Researcher: The target is a carboxymuconolactone decarboxylase-like domain-containing protein from Actinomycetes.

Target sequence: MSTPLYLDKAVPAAYAAATDLAREAGVAAEAAGLDRLLVELVNLRVSQLNSCAFCIDLHHRRAVRAGESERRLAVLPAWSETGLFTVQERAALALAESITTLPDADTRRRTEDDSRTVLGDGAFAAVAWVALTMNAFNRISMTSHHPVR

Starting binder: NYEEAIKELEKEVEELAKELYKYAKKTGYYVEEAKKLLEKFLNAKNKDEDFLDAMAFDAYVIMEEIKAAQ

Folding the sequences together gives this model.
């Protein structure tokens, strides 16, 4: 009988530091005026792109608690094909996808420039840090095989 | 609304922590870990969403460890 090795249990100090980083990303998002719905859309989209089942379940629940609609959640994987997301949300999602998928350098630079123009420096930095930390937690949870409730 | 959702989450997490401790006692596995989790929940002064989600996660991890130990 074998159980997964949970990285959060194996090196708890590293996990605590990652949790502190995620908290600071959230503080930056609040300071930049980003609402809870936008932050959870970013978290959920990054988790979908990385196929992290634990994180998808968690952030779907958090989005619903924040008042997110079932319709927007259902179409989130195709957000670019619809008008259901605001200009700010679309900029945040584009940036988060760029950070997660790391397309070619010219494409990344264009996305970053466009998103920064829409979001402004503070919100741009906050979205980037939210996406970066979500990418880390996706990989921690997938490598640990964290269970879906 | 959000505040109501968090109150409901708190109730769910409390029930989960209590049921985990009951299950741990029944099986004999991870009893102290489950007890400490419940005590951490009951003694916490601020039970915001981050705390509650973290508690739920820890509870499910212990649950899986108990299942694996049997």
């Amino acid at each position: 009988m074998s159980t997964p090795l949970y990285l959060d249990k194996a090196v708890p100090a590293a996990y605590a530091a990652a949790t502190d980083l995620a908290r600071e990303a959230g503080v930056a998002a609040e300071a930049a005026g980003l609402d809870r719905l936008l932050v959870e859309l970013v978290n959920l989209r990054v988790s979908q792109l990385n196929s992290c089942a634990f994180c998808i379940d968690l952030h779907h629940r958090r989005a619903v608690r924040a008042g997110e609609s079932e319709r927007r959640l259902a179409v989130l994987p195709a957000w670019s094909e619809t008008g259901l997301f605001t200009v700010q949300e679309r900029a945040a999602l584009a940036l988060a996808e760029s950070i997660t998928t790391l397309p070619d350098a010219d494409t990344r630079r264009r996305t970053e420039d466009d998103s920064r123009t829409v979001l402004g420096d503070g919100a741009f930095a906050a979205v980037a840090w939210v996406a970066l930390t979500m990418n880390a937690f996706n990989r921690i949870s997938m490598t640990s095989h964290h269970p879906v409730r | 609304n959000y505040e109501e959702a968090i109150k409901e989450l708190e109730k769910e997490v409390e029930e989960l922590a209590k049921e985990l401790y009951k299950y741990a006692k029944k099986t004999g596995y991870y009893v102290e870990e489950a007890k400490k989790l419940l005590e951490k929940f009951l003694n916490a002064k601020n039970k915001d969403e981050d705390f509650l989600d973290a508690m739920a996660f820890d509870a499910y991890v212990i649950m899986e460890e108990i299942k694996a130990a049997q």

Modeller: Every structure and binding outcome here comes from computation, not from experiment.

Researcher: The first mutant is Glu49Gln/Tyr60Phe/Glu64Pro/Ala69Val, all in binder helix 3. Glu49 forms salt bridges with target Arg62 and Arg65, Tyr60 hydrogen-bonds to target Arg149, and Glu64 rests against target Pro147. What happens?

Modeller: It is predicted to be harmful. Gln49 trades its salt bridges for a hydrogen bond to target Arg65, Phe60 still lies against the target but cannot hydrogen-bond, and Pro64 loses contact. Weaker polar pairing and a proline in a helix probably outweigh the contacts gained elsewhere.

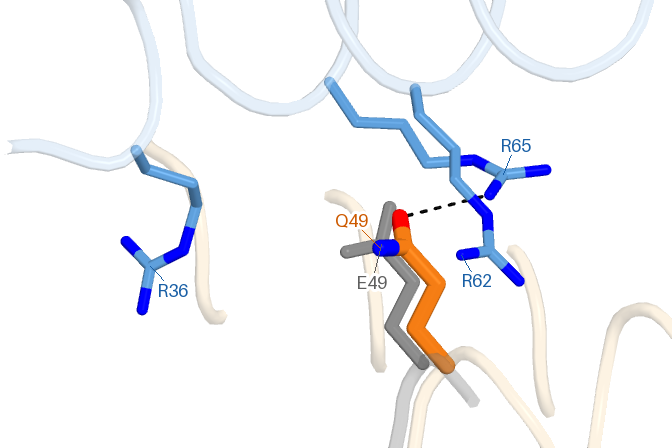
Glu49Gln, with the old side chain gray, the new one orange, and target Arg36, Arg62 and Arg65 blue. Each close-up shows one of several predicted models, with close polar atoms joined by dashes; only those that persist from model to model count as bonds in the text.

Researcher: What about Leu16Glu/Asp53Gly/Tyr60Arg/Ala68Ser? Asp53, in helix 3, touches target Leu58 and pairs with target Arg62 and Arg65; Leu16, in helix 1, has no lasting target contact.

Modeller: This is expected to reduce affinity sharply, and no reliable bound arrangement emerges. Removing an acid while adding an arginine plausibly suits this arginine-rich surface poorly.

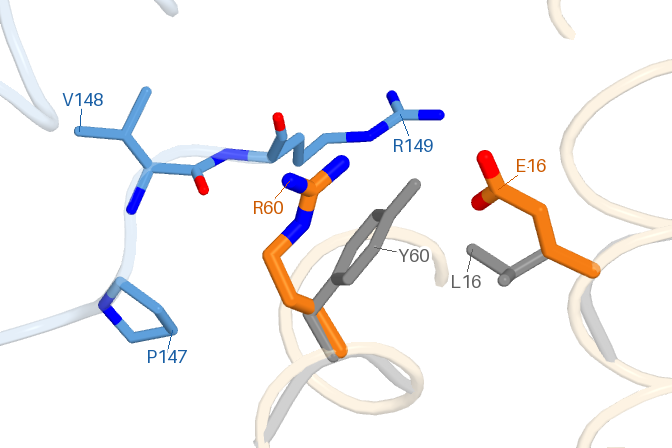
Tyr60Arg and Leu16Glu overlaid on the earlier pose, with target Pro147, Val148 and Arg149.

Researcher: Asp53Trp/Tyr60Glu/Lys67Glu/Ala68Trp changes the same aspartate and tyrosine, plus the end of helix 3, where Ala68 grazes target Thr3. How does it fare?

Modeller: It is predicted to be very harmful, leaving the binder's placement uncertain. Tryptophan cannot replace the aspartate's charge and may be too bulky there, though its effect is not isolated.

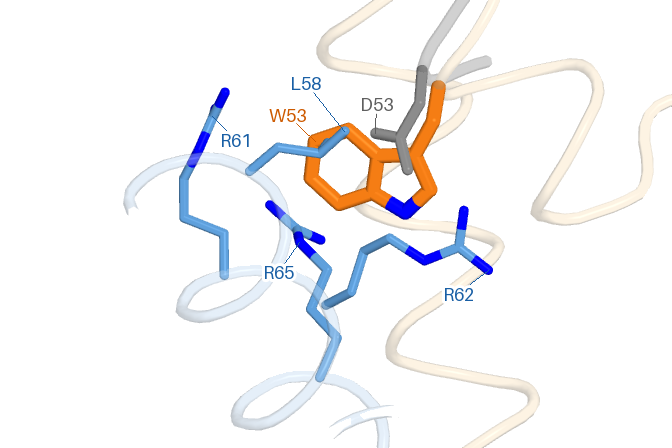
Asp53Trp with target Leu58, Arg61, Arg62 and Arg65.

Researcher: And Ile6Met/Glu49Leu/Ala56Pro/Tyr60Glu? Besides the arginine contacts of Glu49 and Tyr60, Ile6 brushes target Arg65 and Ala56 just reaches target Arg149.

Modeller: Affinity is expected to fall greatly, with no dependable complex to inspect. Leucine cannot form salt bridges, and proline may kink the binder's main contact helix.

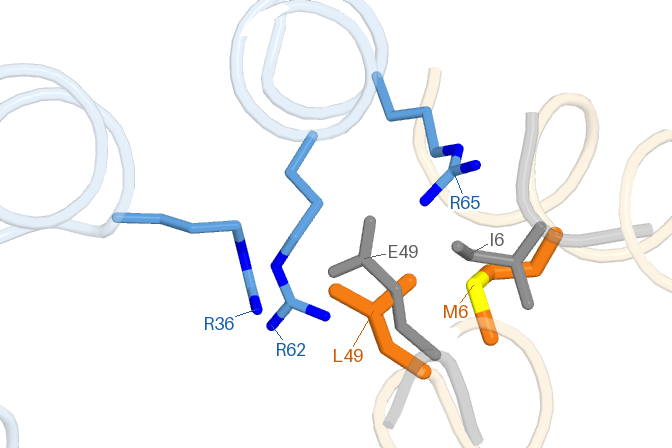
Glu49Leu and Ile6Met overlaid on the earlier pose, with target Arg36, Arg62 and Arg65.

Researcher: In Ala5Lys/Asp53Val/Phe57Glu, Asp53 changes along with Ala5, which touches target Arg65, and Phe57, which nestles against target Asp8, Phe54 and His146. What is the prediction?

Modeller: It is predicted to be strongly harmful. The binder has no clear position, but lysine near an arginine and glutamate near an aspartate suggest repulsion, on top of losing Asp53's charge.

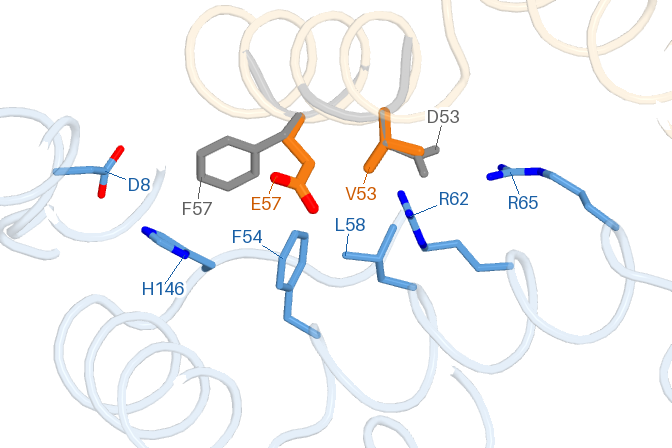
Phe57Glu and Asp53Val overlaid on the earlier pose, with target Asp8, Phe54, Arg62 and Arg65.

Researcher: What of Glu49Pro/Lys67Gln/Ala68Ile? Of these binder residues, only the arginine-paired Glu49 makes substantial target contact.

Modeller: It is expected to reduce affinity severely, and the binding geometry is unresolved. Losing the acid, or constraining the beginning of helix 3 with proline, is the likeliest cause.

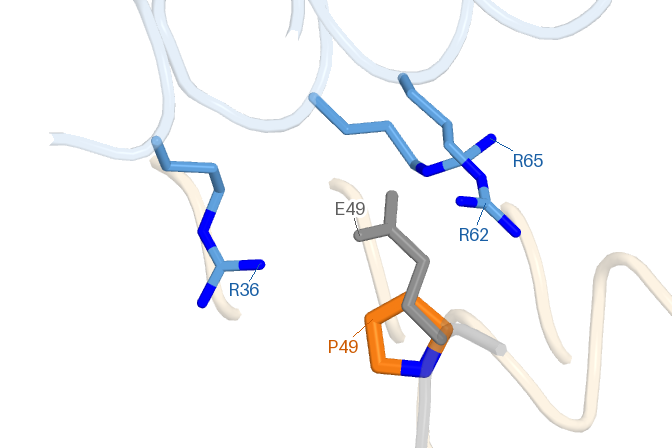
Glu49Pro with target Arg36, Arg62 and Arg65.

Researcher: Glu49Gln/Asp50Glu/Asp53Gly alters the binder acids that surround target Arg62. What follows?

Modeller: This is predicted to be very harmful, with no trustworthy placement. Of these positions only 50 stays negative, probably too little to complement target Arg62 and Arg65, and glycine may loosen the helix.

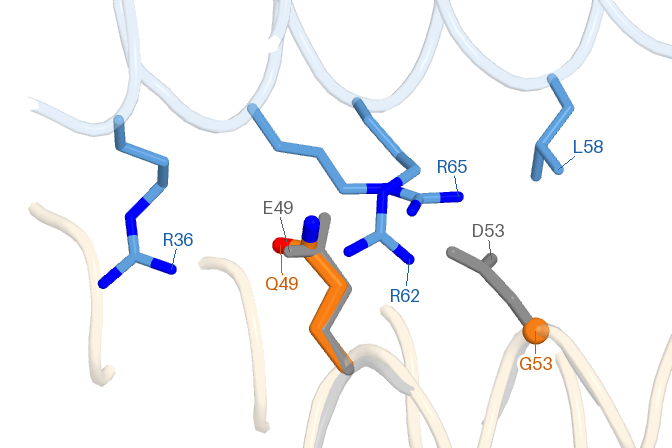
Glu49Gln and Asp53Gly overlaid on the earlier pose, with target Leu58, Arg62 and Arg65.

Researcher: How about Glu49Arg/Ala56Asn/Tyr60Phe/Glu64Thr? The old residues' contacts stretch from target Arg62 and Arg65 to target Pro147 and Arg149.

Modeller: A large reduction in affinity is expected. New contacts cannot be assigned, but Arg49 would put positive charge among the target's arginines, which likely repel it.

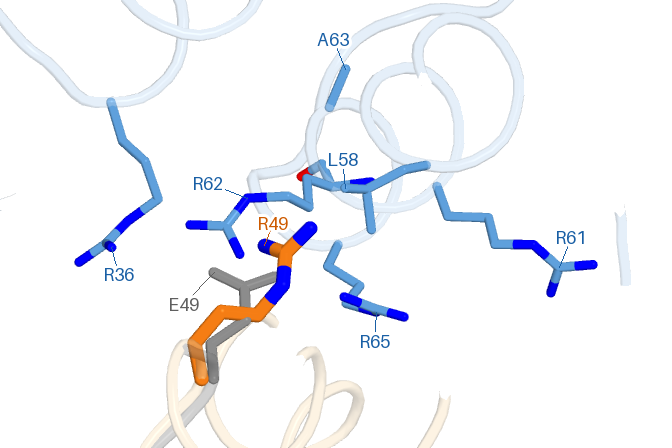
Glu49Arg overlaid on the earlier pose, with target Arg36, Arg61, Arg62 and Arg65.

Researcher: Next is Leu9Ser/Glu49Asp/Phe57Arg/Lys67Leu. Leu9, in helix 1, leans on target Arg65, a partner of Glu49, while Phe57 sits by target Asp8 and Phe54.

Modeller: It is predicted to be harmful. Arg57 forms a salt bridge with target Asp8 and a hydrogen bond to target Tyr15, and Ser9 hydrogen-bonds to target Arg65. However, the shorter Asp49 loses target Arg62. The new polar contacts may not repay that loss and the cost of shedding water.

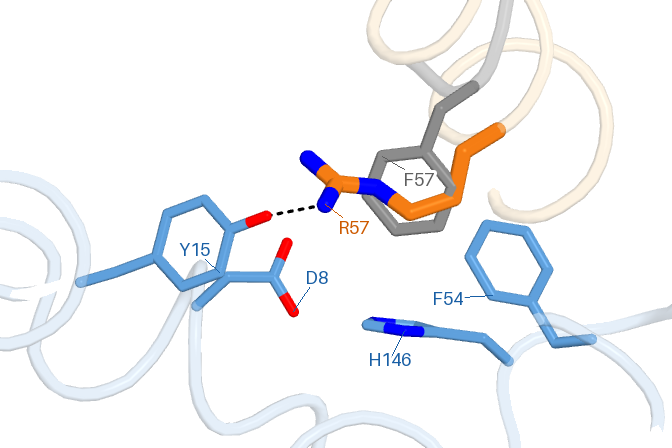
Phe57Arg with target Asp8, Tyr15, Phe54 and His146.

Researcher: And Tyr2Arg/Ala56Glu/Phe57His? Tyr2, in helix 1, lies against target Arg36 and Arg65, Ala56 hardly reaches the target, and Phe57 touches target Asp8, Phe54 and His146.

Modeller: This is expected to enhance affinity, and it replaces the starting design as the running best. Glu56 pairs with target Arg61, while His57 hydrogen-bonds to target Asp8 and keeps the ring's other contacts. Binder Glu33 also pairs with target Lys9. Together these probably outweigh placing Arg2 near the like charge of target Arg36.

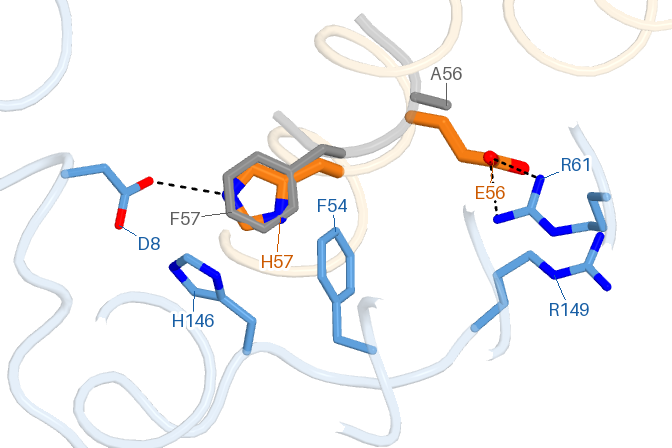
Phe57His and Ala56Glu with target Asp8, Phe54, Arg61, His146 and Arg149.

Researcher: On that background, what does Glu49Lys/Glu56Arg/Glu65Gln do? Glu49 pairs with target Arg62 and Arg65, Glu56 with target Arg61, and Glu65 with target Lys9.

Modeller: It is predicted to be severely harmful, yielding no convincing complex. The charge reversals probably turn attraction into repulsion, and neutral glutamine cannot keep a salt bridge.

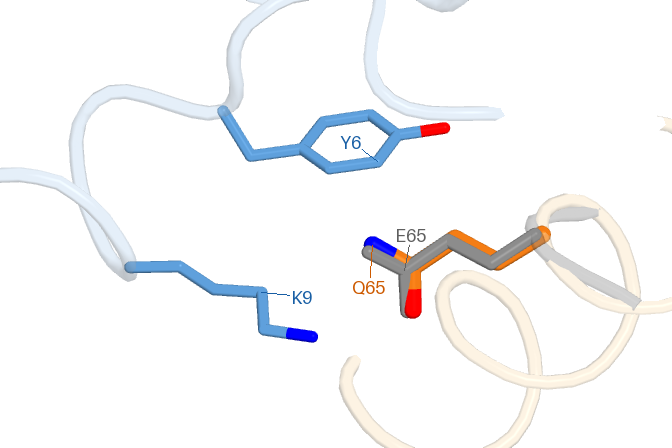
Glu65Gln overlaid on the earlier pose, with target Tyr6 and Lys9.

Researcher: What about Arg2Tyr/Lys45Glu/Glu64Asp? Arg2 touches target Arg36, Arg65 and Ala66, Glu64 touches target Pro147, and Lys45 sits in a loop without a regular target partner.

Modeller: It is expected to reduce affinity. Tyr2 keeps only target Arg36, and Asp64 stays on target Pro147, which binder Val61 loses. Thinner packing may matter, but binder Leu9 regains target Arg65, so the contacts give no clear explanation.

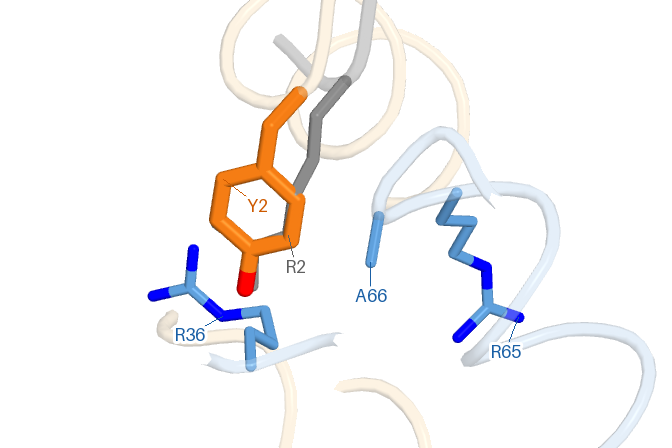
Arg2Tyr with target Arg36, Arg65 and Ala66.

Researcher: Then comes Glu33Asp/Glu56Met/Glu64Arg/Glu65Lys. Glu33, in helix 2, and Glu65 pair with target Lys9; Glu56 meets target Arg61, and Glu64 target Pro147.

Modeller: It is predicted to be highly harmful, with the binding mode left uncertain. Helix 3 becomes much less negative, presumably a poor match for this basic site.

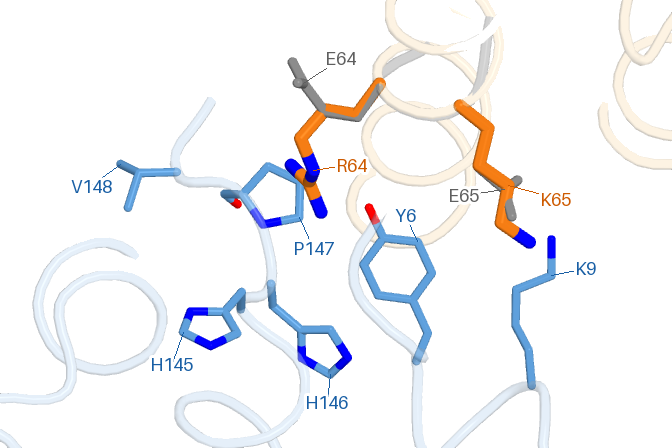
Glu64Arg and Glu65Lys overlaid on the earlier pose, with target Tyr6, Lys9 and Pro147.

Researcher: How does Arg2Tyr/Ala17Ile/Val61Tyr/Glu64Asp fare? Arg2 sits by target Arg36, Val61 touches target Tyr6 and shares target Pro147 with Glu64, and Ala17, in helix 1, has no stable target contact.

Modeller: It is predicted to be helpful and becomes the running best. Tyr61 lies against target Tyr6 and Lys9, Asp64 pairs with target Arg149, and binder Asp48 pairs with target Arg23, although the salt bridges from Glu33 to target Lys9 and Glu49 to target Arg62 disappear. Arg2Tyr and Glu64Asp also appeared in a losing mutant, so the larger ring at 61 may make the difference, but Ile17 or keeping Lys45 could contribute.

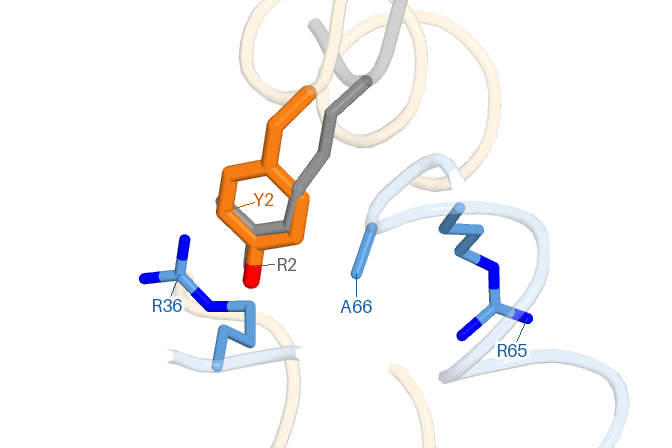
Arg2Tyr with target Arg36, Arg65 and Ala66.

Researcher: From there, what of Tyr2Ser/Asp48Glu/Asp53Pro? Tyr2 rests on target Arg36, loop residue Asp48 pairs with target Arg23, and Asp53 with target Arg62 and Arg65.

Modeller: It is expected to reduce affinity greatly, and the binder cannot be placed reliably. Proline is the main suspect, since it removes a central acid and could distort helix 3.

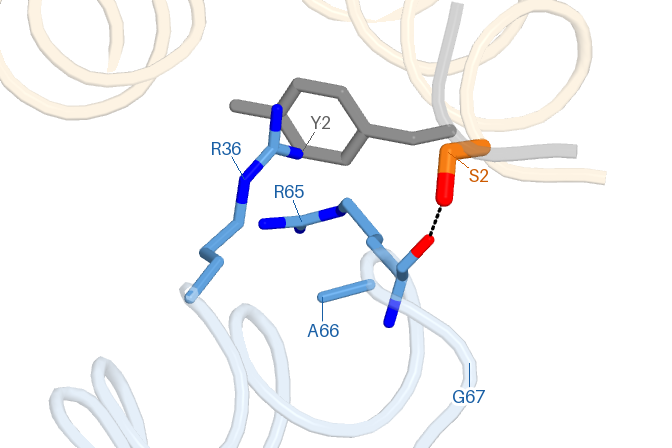
Tyr2Ser with target Arg36, Arg65, Ala66 and Gly67.

Researcher: And Asn1Ser/Glu15Lys/Glu33Asp? These lie at the binder's amino terminus and in helices 1 and 2, none now in sustained contact with the target.

Modeller: It is predicted to be harmless, with no real gain, so the running best stays. The new residues make no lasting contacts either, which probably explains why even a charge reversal is tolerated.

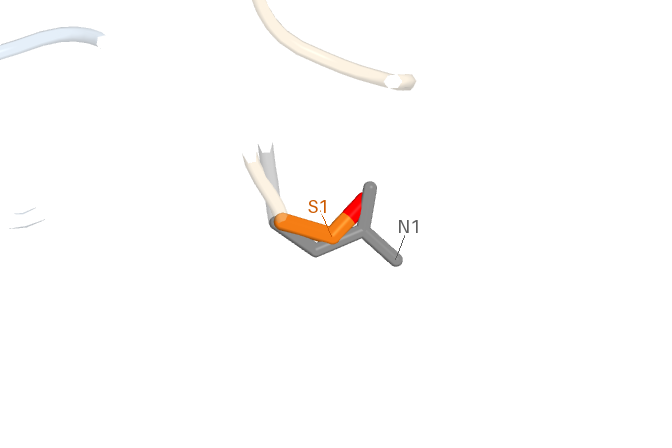
Asn1Ser, with no target residue near enough to draw.

Researcher: What does Ala5Lys/Asp50Glu/Glu56Asp/Tyr60His do? Asp50 pairs with target Arg23 and Arg62, and Glu56 with target Arg61; Ala5 touches target Arg65, and Tyr60 target Arg149.

Modeller: It is predicted to be harmful. Lys5 and His60 keep those contacts, but Glu50 retains only target Arg23, and Asp56 loses its partner. Side-chain length seems to matter even when charge is conserved, though Lys5 beside an arginine may also hurt.

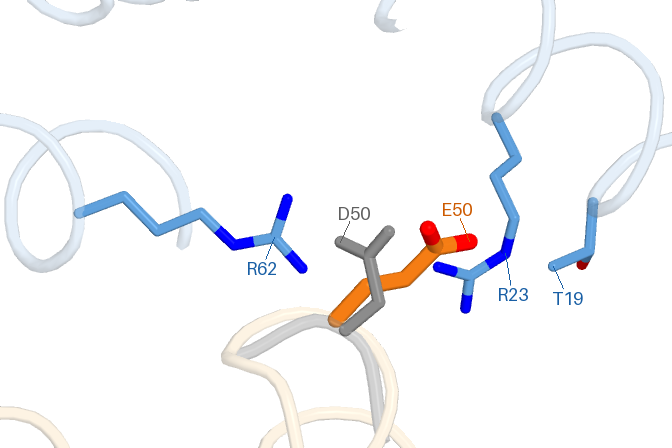
Asp50Glu with target Thr19, Arg23 and Arg62.

Researcher: How about Tyr2Glu/Glu8Lys/Asp50Asn? Tyr2 touches target Arg36, Asp50 bridges target Arg23 and Arg62, and Glu8 has no consistent target partner.

Modeller: It is expected to reduce affinity. Glu2 gains a salt bridge with target Arg36, but Asn50 only hydrogen-bonds to target Arg62, and binder Asp48 also loses target Arg23. The new pair apparently cannot offset the weakened acidic cluster.

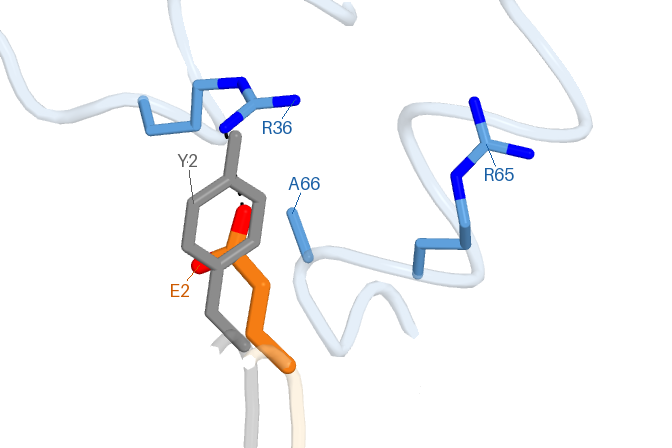
Tyr2Glu with target Arg36, Arg65 and Ala66.

Researcher: And Tyr2Phe/Glu49Lys/Tyr60His? The tyrosines rest against target Arg36 and Arg149, while Glu49 touches target Arg62 and pairs with target Arg65.

Modeller: It is predicted to be very harmful, with no credible bound structure. Repulsion is the likely reason, as in the other mutants with a positive residue at binder position 49.

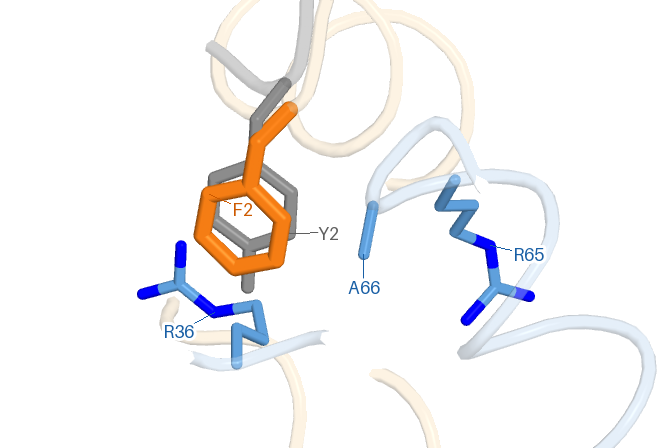
Tyr2Phe overlaid on the earlier pose, with target Arg36, Arg65 and Ala66.

Researcher: Which design is best overall?

Modeller: The one carrying Ala17Ile/Ala56Glu/Phe57His/Val61Tyr/Glu64Asp, with position 2 back to tyrosine. It is predicted to bind far better than the start.

Its sequence: NYEEAIKELEKEVEELIKELYKYAKKTGYYVEEAKKLLEKFLNAKNKDEDFLDAMEHDAYYIMDEIKAAQ

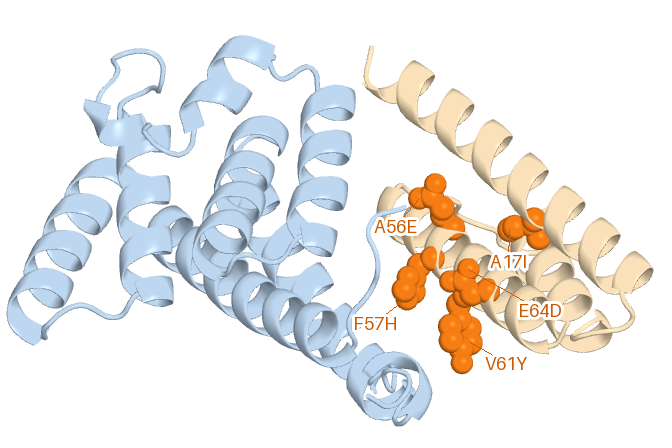
The final complex, with the target pale blue, the binder pale orange, and side chains that differ from the start as orange spheres.

Researcher: So what does this target want from a binder?

Modeller: The predictions favor an acidic face on helix 3 and the preceding loop. Binder Asp48, Glu49, Asp50 and Asp53 engage target Arg23, Arg62 and Arg65. Glu56 has the length to reach target Arg61, and Asp58 and Asp64 pair with target Lys9 and Arg149, respectively.

They also favor rings alongside those acids: His57, which can hydrogen-bond to target Asp8, Tyr60 against target Arg149, and Tyr61 against target Tyr6 and Lys9. From helix 1, Tyr2 covers target Arg36, while Ala5 and Leu9 give target Arg65 a nonpolar surface.

They disfavor removing binder Asp53, positive charge at 49 or 56, a fully charged residue at 57, and proline in helix 3. Because the substitutions always come in groups, each preference is an inference from the overall pattern.